An aspartate sits on a helix of our target, a negative charge among aromatic rings and a valine. Beside it, a largely hydrophobic surface runs across to a strand. The target is a thioredoxin domain-containing protein from Neoptera, and our design is a helical minibinder of 64 residues.

Here is the target: MLKTSKIFGLRGIFSKSVSSTSASAKSFVIKDHYEFDKKVVNSDVPVIVNFHAEWCDPCKILTPLMETLLSDTKDVNLAVIDVDNNYDLVETFEVKAVPAVLAFRNGVVIDKFIGLIDNKVIEELINKLKVKQV

And the starting binder: PKEAAMAAFRAMMEKKMKEEAKEILEEAKEAGGGEEVIKETKLRLRFLRLKFQLRIFVFNQLLQ

Computed backbone of the complex, before any changes:
């Protein structure tokens, strides 16, 4: 049983410069729909939501990429959702495949992507979330 | 034109959302009025609104 490897594997990817840091973008794992409501729907800042699964090989590329691209931004948070533990959220948001990305601002979905997306799309999404939309 | 289609779709979605909201409220009524049932019901209704807001958002993108 290697329980600790799941926690530390993701954390260690970018530890090279941890020594200097106050918190950048907040990244958190959503455990249930109550936590989603509190940390995503009722968030004071926009939240990018990344749906993933342990069996999803493209997700292993996208999740660290999103953490990297958001690491220098305090204005947008990252929520990570394991679809195997959150079937109600998967059903509610009609997530038909992983990886999938939703963007929330002020309790409203402003964008949705199904499938792997690249740096350019992620950067455009981040910029869109920082610009106040009508 | 596109505005009329958007208004019709929004009206249809709001009607469907209200129908589903009624079902959620009936289930809550049958479960009793305990504090945990109320909290869960409010959460389900909030997520219901997000579900339909997302459908409306996607439809608007298709009209582009």

Every structure and binding effect here is computed by a model rather than measured. The binder meets the target with its second helix. Each round mutates the best binder so far, which we call the template.

## Round 1: Two leucines

Applied to the starting template, L43->N + L54->A is predicted to disfavor binding. Binder L43 lies against target H33, Y34 and D37, and binder L54 against target F93, V109 and K112. The variant cannot be placed reliably. Making one leucine polar and shortening the other plausibly sacrifices hydrophobic contact, though we cannot divide the blame.

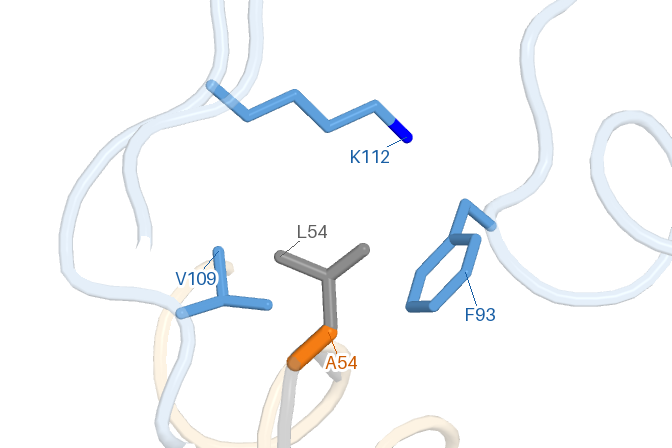
L54->A overlaid on the template's pose, with the old side chain gray, the new one orange, and target F93, V109 and K112 blue. Only one of the repeated predictions is pictured each time, with dashes for its possible hydrogen bonds; the text follows the consensus of the predictions, so the two can differ.

## Round 2: Positions 47 and 53

For F47->L + Q53->F versus the template, the predicted advantage goes to the template. Binder F47 nestles among target H33, F36, D37 and L89, while binder Q53 hydrogen-bonds to the backbone of target V109. The new pose is uncertain, but leucine offers less surface than the ring, and a phenylalanine side chain cannot make that bond.

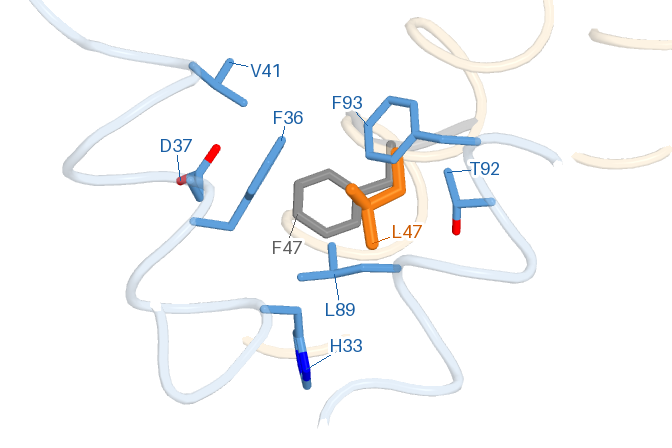
F47->L overlaid on the template's pose, among target H33, F36, D37 and L89.

## Round 3: Positions 46 and 57

Per the model, binding after R46->L + F57->Y moves downward. Binder R46 forms a salt bridge with our opening aspartate, target D37, and binder F57 rests on target I110 and D111. No dependable pose emerges. Leucine cannot pair with a charge, although the new tyrosine hydroxyl could also contribute.

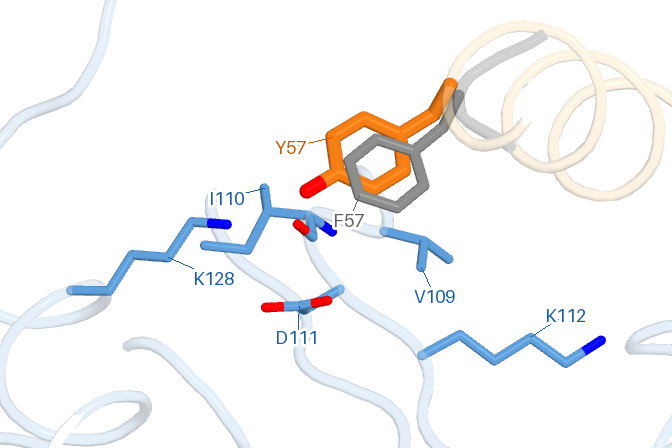
F57->Y overlaid on the template's pose, near target I110 and D111.

## Round 4: Positions 43 and 57

After L43->M + F57->L, the binder is predicted to hold the target more tightly than the template does. Both positions keep their partners: target H33, Y34 and D37 for the methionine, and target I110 and D111 for the leucine.

Elsewhere, binder E40 gains packing against target Y34, binder L50 reaches target V108, and binder Q61 gains a hydrogen bond to target D111. Perhaps a flexible methionine and a smaller leucine together let the helix settle better. This variant becomes the template.

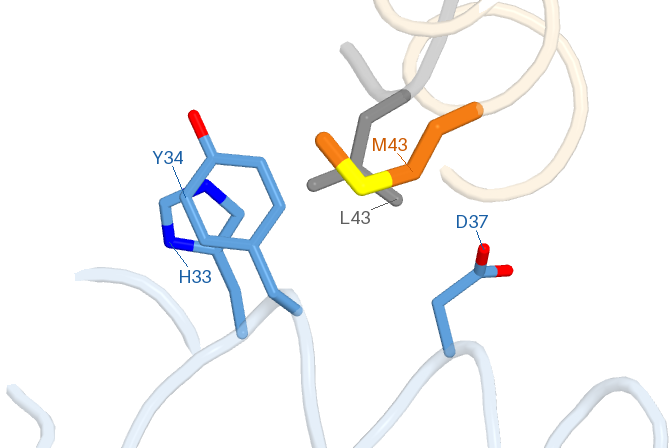
L43->M beside target H33, Y34 and D37.

## Round 5: Positions 51 and 61

The K51->T + Q61->N variant's modelled grip is far looser than before. Binder K51 only grazes target T92, but binder Q61 hydrogen-bonds to target D111 and the K112 backbone. Asparagine carries the same amide on a shorter arm and may fall short. Without a trustworthy pose, threonine's poor fit to helices is another candidate.

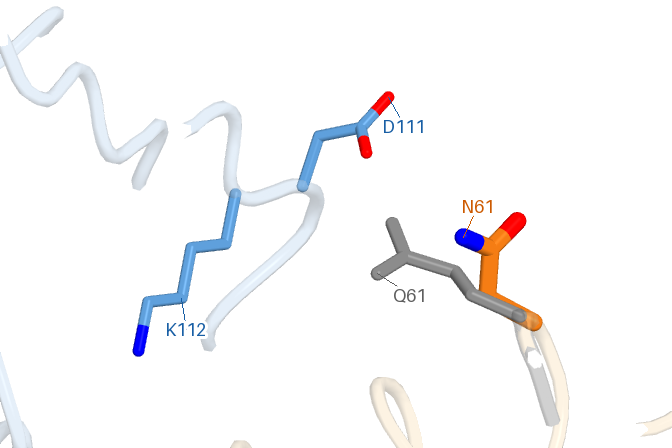
Q61->N overlaid on the template's pose, near target D111 and K112.

## Round 6: A mutation in each helix

Applied to the template, L25->I + F47->L disfavors predicted binding. Position 25, on the binder's first helix, has no lasting target contact either way. Leucine at 47 keeps target H33 and F36 but loses D37 and L89. That suggests the ring's reach matters, though an effect of isoleucine within the binder remains possible.

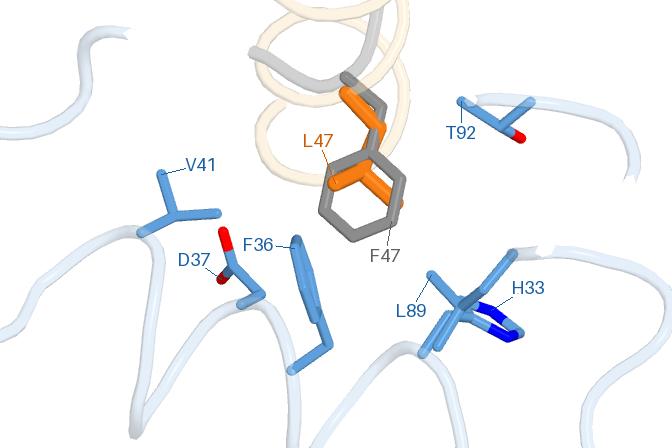
F47->L among target H33, F36, D37 and L89.

## Round 7: Two aromatic rings

Comparing E40->W + L54->Y with the template, the computed advantage lies heavily with the template. Binder E40 hydrogen-bonds to target Y34, and binder L54 sits against target F93 and K112. The larger rings may crowd these spots, but the model finds no convincing arrangement to inspect.

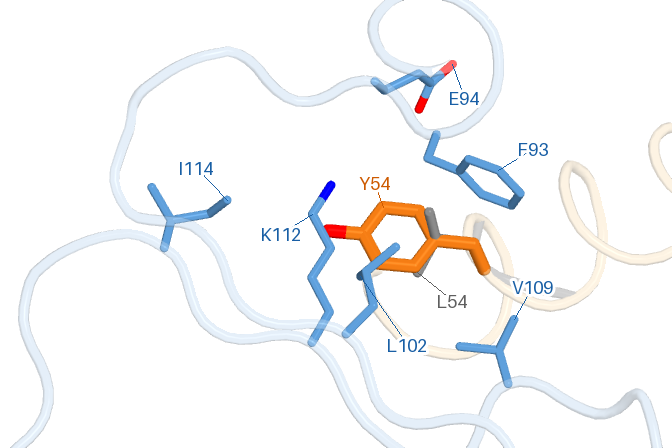
L54->Y overlaid on the template's pose, near target F93, V109 and K112.

## Round 8: Position 55

With R55->N, modelled binding moves down from the template. Binder R55 makes a salt bridge with target E94, which asparagine hardly reaches. This mutation comes alone, so we can reasonably infer that the position benefits from a long, positive side chain.

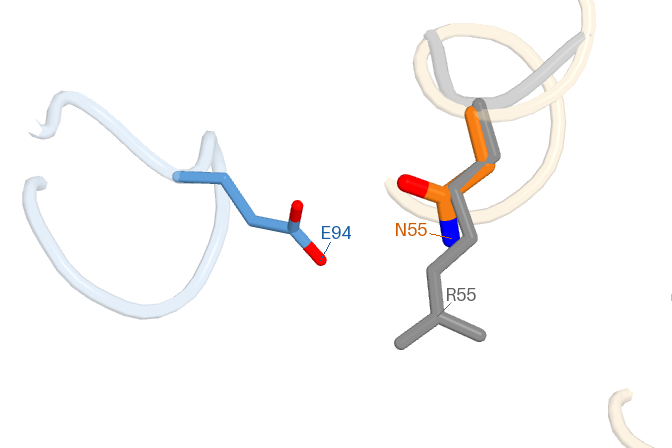
R55->N opposite target E94.

## Round 9: Positions 43 and 53

After M43->H + Q53->D, the binder is expected to hold on far more loosely than the template. Binder M43 lies along target H33, Y34 and D37, while binder Q53 now only brushes target G107, V108 and V109. The variant's placement is unresolved. Histidine may adapt less well than methionine, and aspartate tends to destabilize helices.

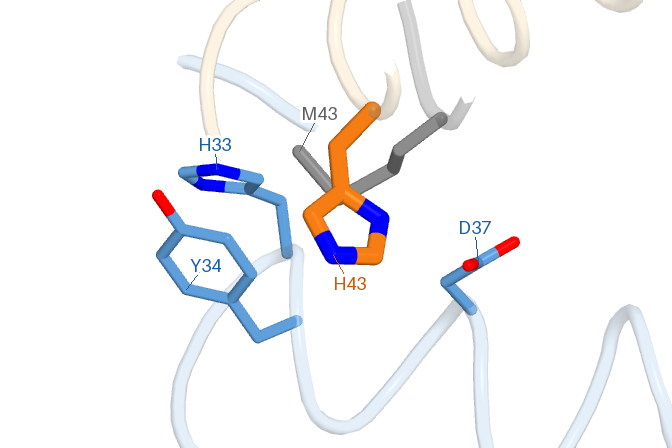
M43->H beside target H33, Y34 and D37.

## Round 10: Alanine at 46

The R46->A variant's predicted grip is much looser than the template's. Binder R46 pairs with target D37 and leans on target V41, whereas alanine makes no consistent contact. This time the arginine is tested alone, and losing both charge pairing and packing is the likely explanation.

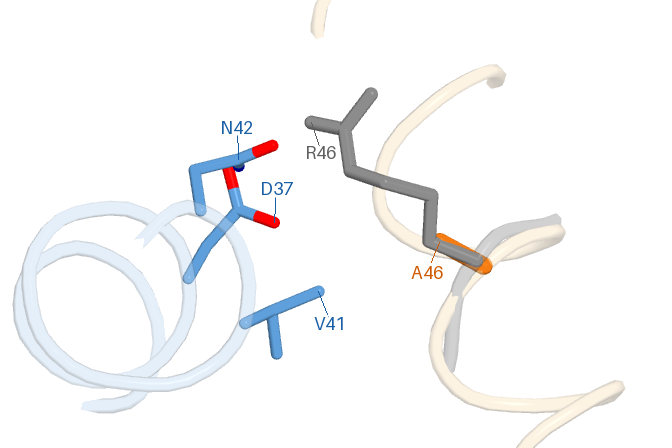
R46->A near target D37, V41 and N42.

## Round 11: Asparagine at 47

Applied to the template, F47->N strongly disfavors binding in the model. The ring that fills the space among target H33, F36, D37 and L89 is gone, and the binder has no clear position. A small polar amide probably covers this mostly nonpolar patch poorly, and is costly to take out of water.

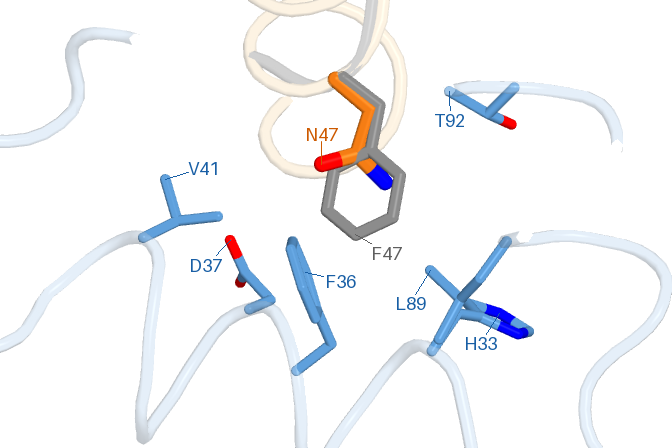
F47->N overlaid on the template's pose, among target H33, F36, D37 and L89.

## Round 12: Positions 50 and 52

For L50->A + F52->Y versus the template, the predicted advantage goes to the variant. Binder L50 touches target V41, F93, F104, V108 and V109, and alanine keeps only F93. Binder position 52 has no stable contact before or after.

Meanwhile, binder R46 gains target N42, binder F47 gains target V41, and binder E40 lets go of target Y34. The contacts alone do not explain the improvement. A smaller residue might let the helix seat more comfortably, but we cannot exclude the tyrosine. Both mutations enter the template.

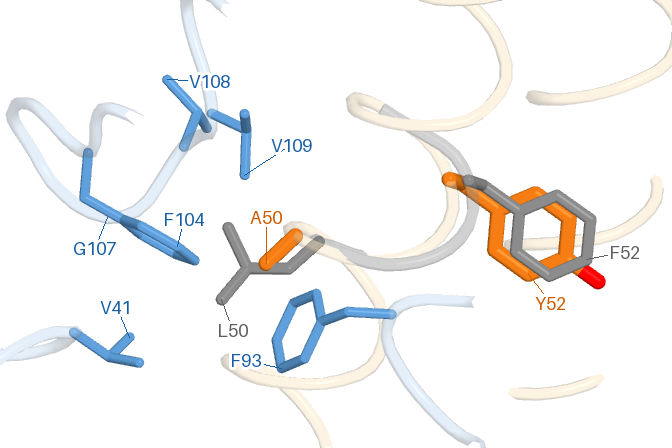
L50->A + F52->Y, with target V41, F93, F104, V108 and V109.

## Round 13: Lysine at 46

Per the model, R46->K moves binding sharply downward. Lysine keeps the salt bridge to target D37 and hydrogen-bonds to target N42, but loses arginine's packing on target V41 and N42. Farther along, binder K51 picks up target T92, and binder L54 trades target V109 for L102. Charge alone seems insufficient, and arginine's broad, flat end may supply a fit that lysine lacks.

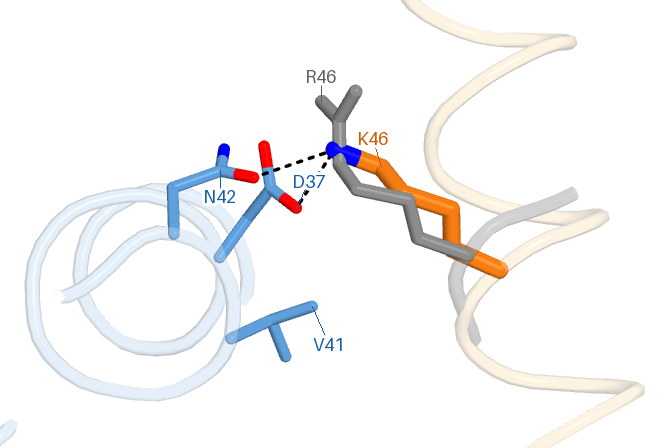
R46->K near target D37, V41 and N42.

## Round 14: Serine at 53

After Q53->S, the binder is predicted to hold on more tightly than the template. The glutamine at this stage simply rests on target V108. Serine keeps that contact and hydrogen-bonds to the backbone of target V109, while binder F47 gains target F93. A short polar side chain seems to suit the spacing between helix and strand. We carry serine forward.

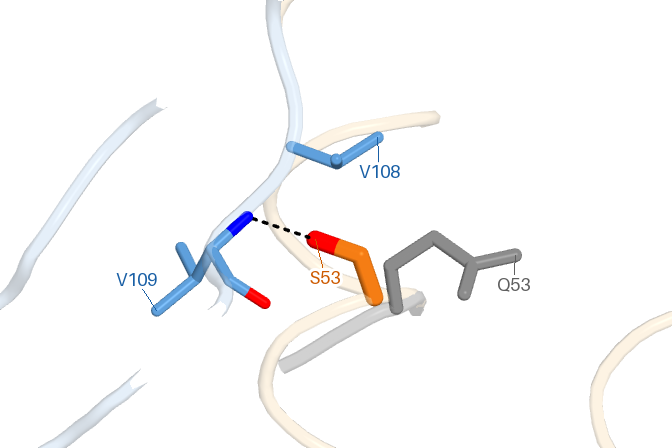
Q53->S beside target V108 and V109.

## Round 15: Revisiting 47 and 53

The F47->L + S53->N variant's computed grip is looser than before. Asparagine preserves the bond to target V109, but leucine gives up target D37, L89 and F93. Binder R49 also loses target V108 and its bond to the target N106 backbone, although binder E40 regains target Y34. Every variant with leucine at 47 has fared worse, which implicates the missing ring, but each carries a second mutation.

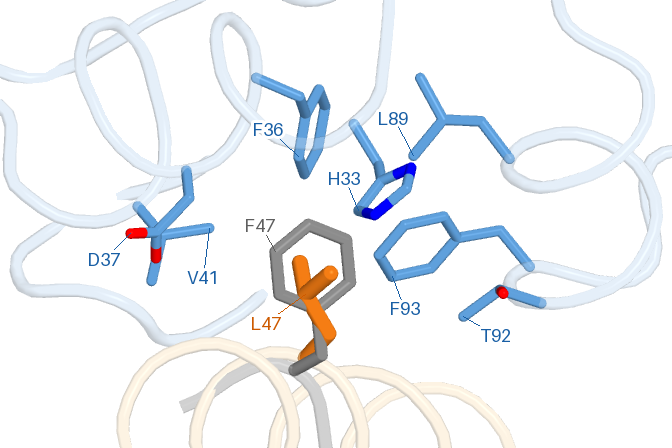
F47->L among target H33, F36, D37, L89 and F93.

## Round 16: Valine at 46

Applied to the template, R46->V is predicted to disfavor binding strongly. Arginine engages target D37, V41 and N42, and with valine the model cannot settle on a pose. As with alanine and lysine, the replacement apparently cannot match arginine's combination of reach, charge and shape.

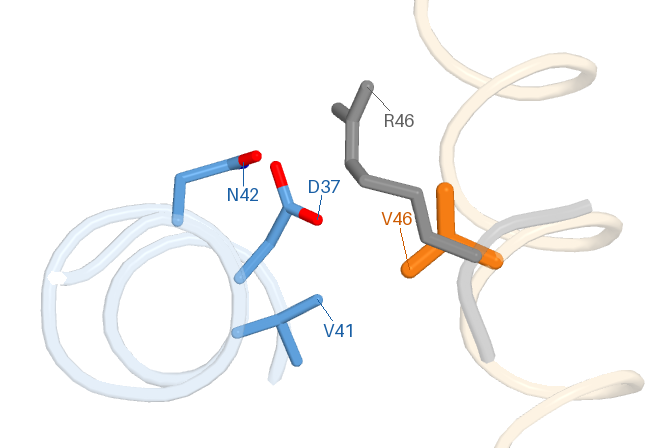
R46->V near target D37, V41 and N42.

## Round 17: Positions 50 and 55

Setting A50->Q + R55->N against the template gives the template a large predicted advantage. Binder A50 touches target F93, and binder R55 pairs with target E94. The variant's geometry is uncertain. We have seen R55->N hurt alone, and glutamine may add to the cost by pushing a larger, polar group into a hydrophobic spot.

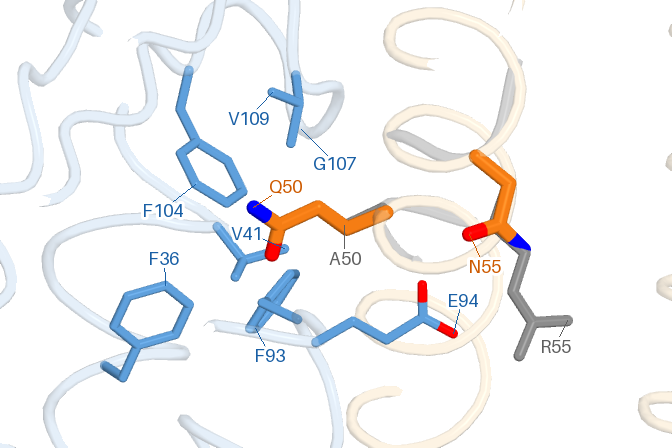
A50->Q + R55->N overlaid on the template's pose, near target V41, F93, E94 and F104.

## What this target wants

The best design carries L43->M + L50->A + F52->Y + Q53->S + F57->L. It is predicted to bind far better than the start, with a confidently modelled interface.

Its sequence is: PKEAAMAAFRAMMEKKMKEEAKEILEEAKEAGGGEEVIKETKMRLRFLRAKYSLRILVFNQLLQ

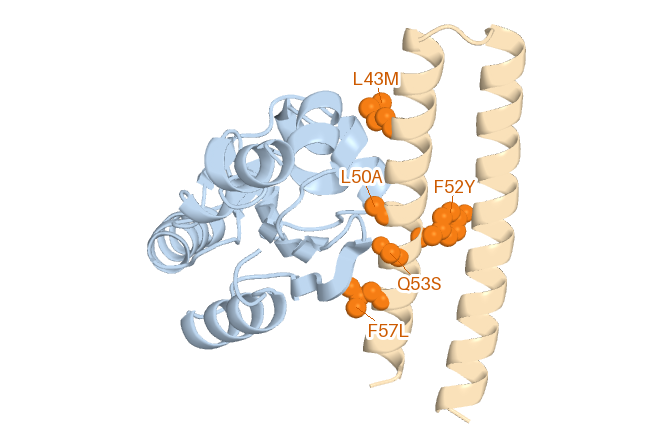
The final complex, with the target pale blue, the binder pale orange, and side chains that differ from the start as orange spheres.

Most clearly, the predictions favor arginine at binder position 46, pairing with target D37 while lying against V41 and N42. Next door, they favor phenylalanine at 47, among target H33, F36, L89 and F93. They also favor arginine at binder 55 for target E94, and serine at binder 53 for the backbone of target V109.

The other preferences come from paired mutations and are less certain. On the binder, they are methionine at 43, a small alanine at 50, leucines at 54 and 57, and glutamine at 61 reaching target D111 and K112.

The predictions discourage replacing binder R46, even with lysine, giving up the ring at 47, or removing the charge at 55. More tentatively, they discourage polar side chains at the binder's hydrophobic positions. Along this helix, they appear to reward side chains sized to the available space, even where a larger one would touch more of the target.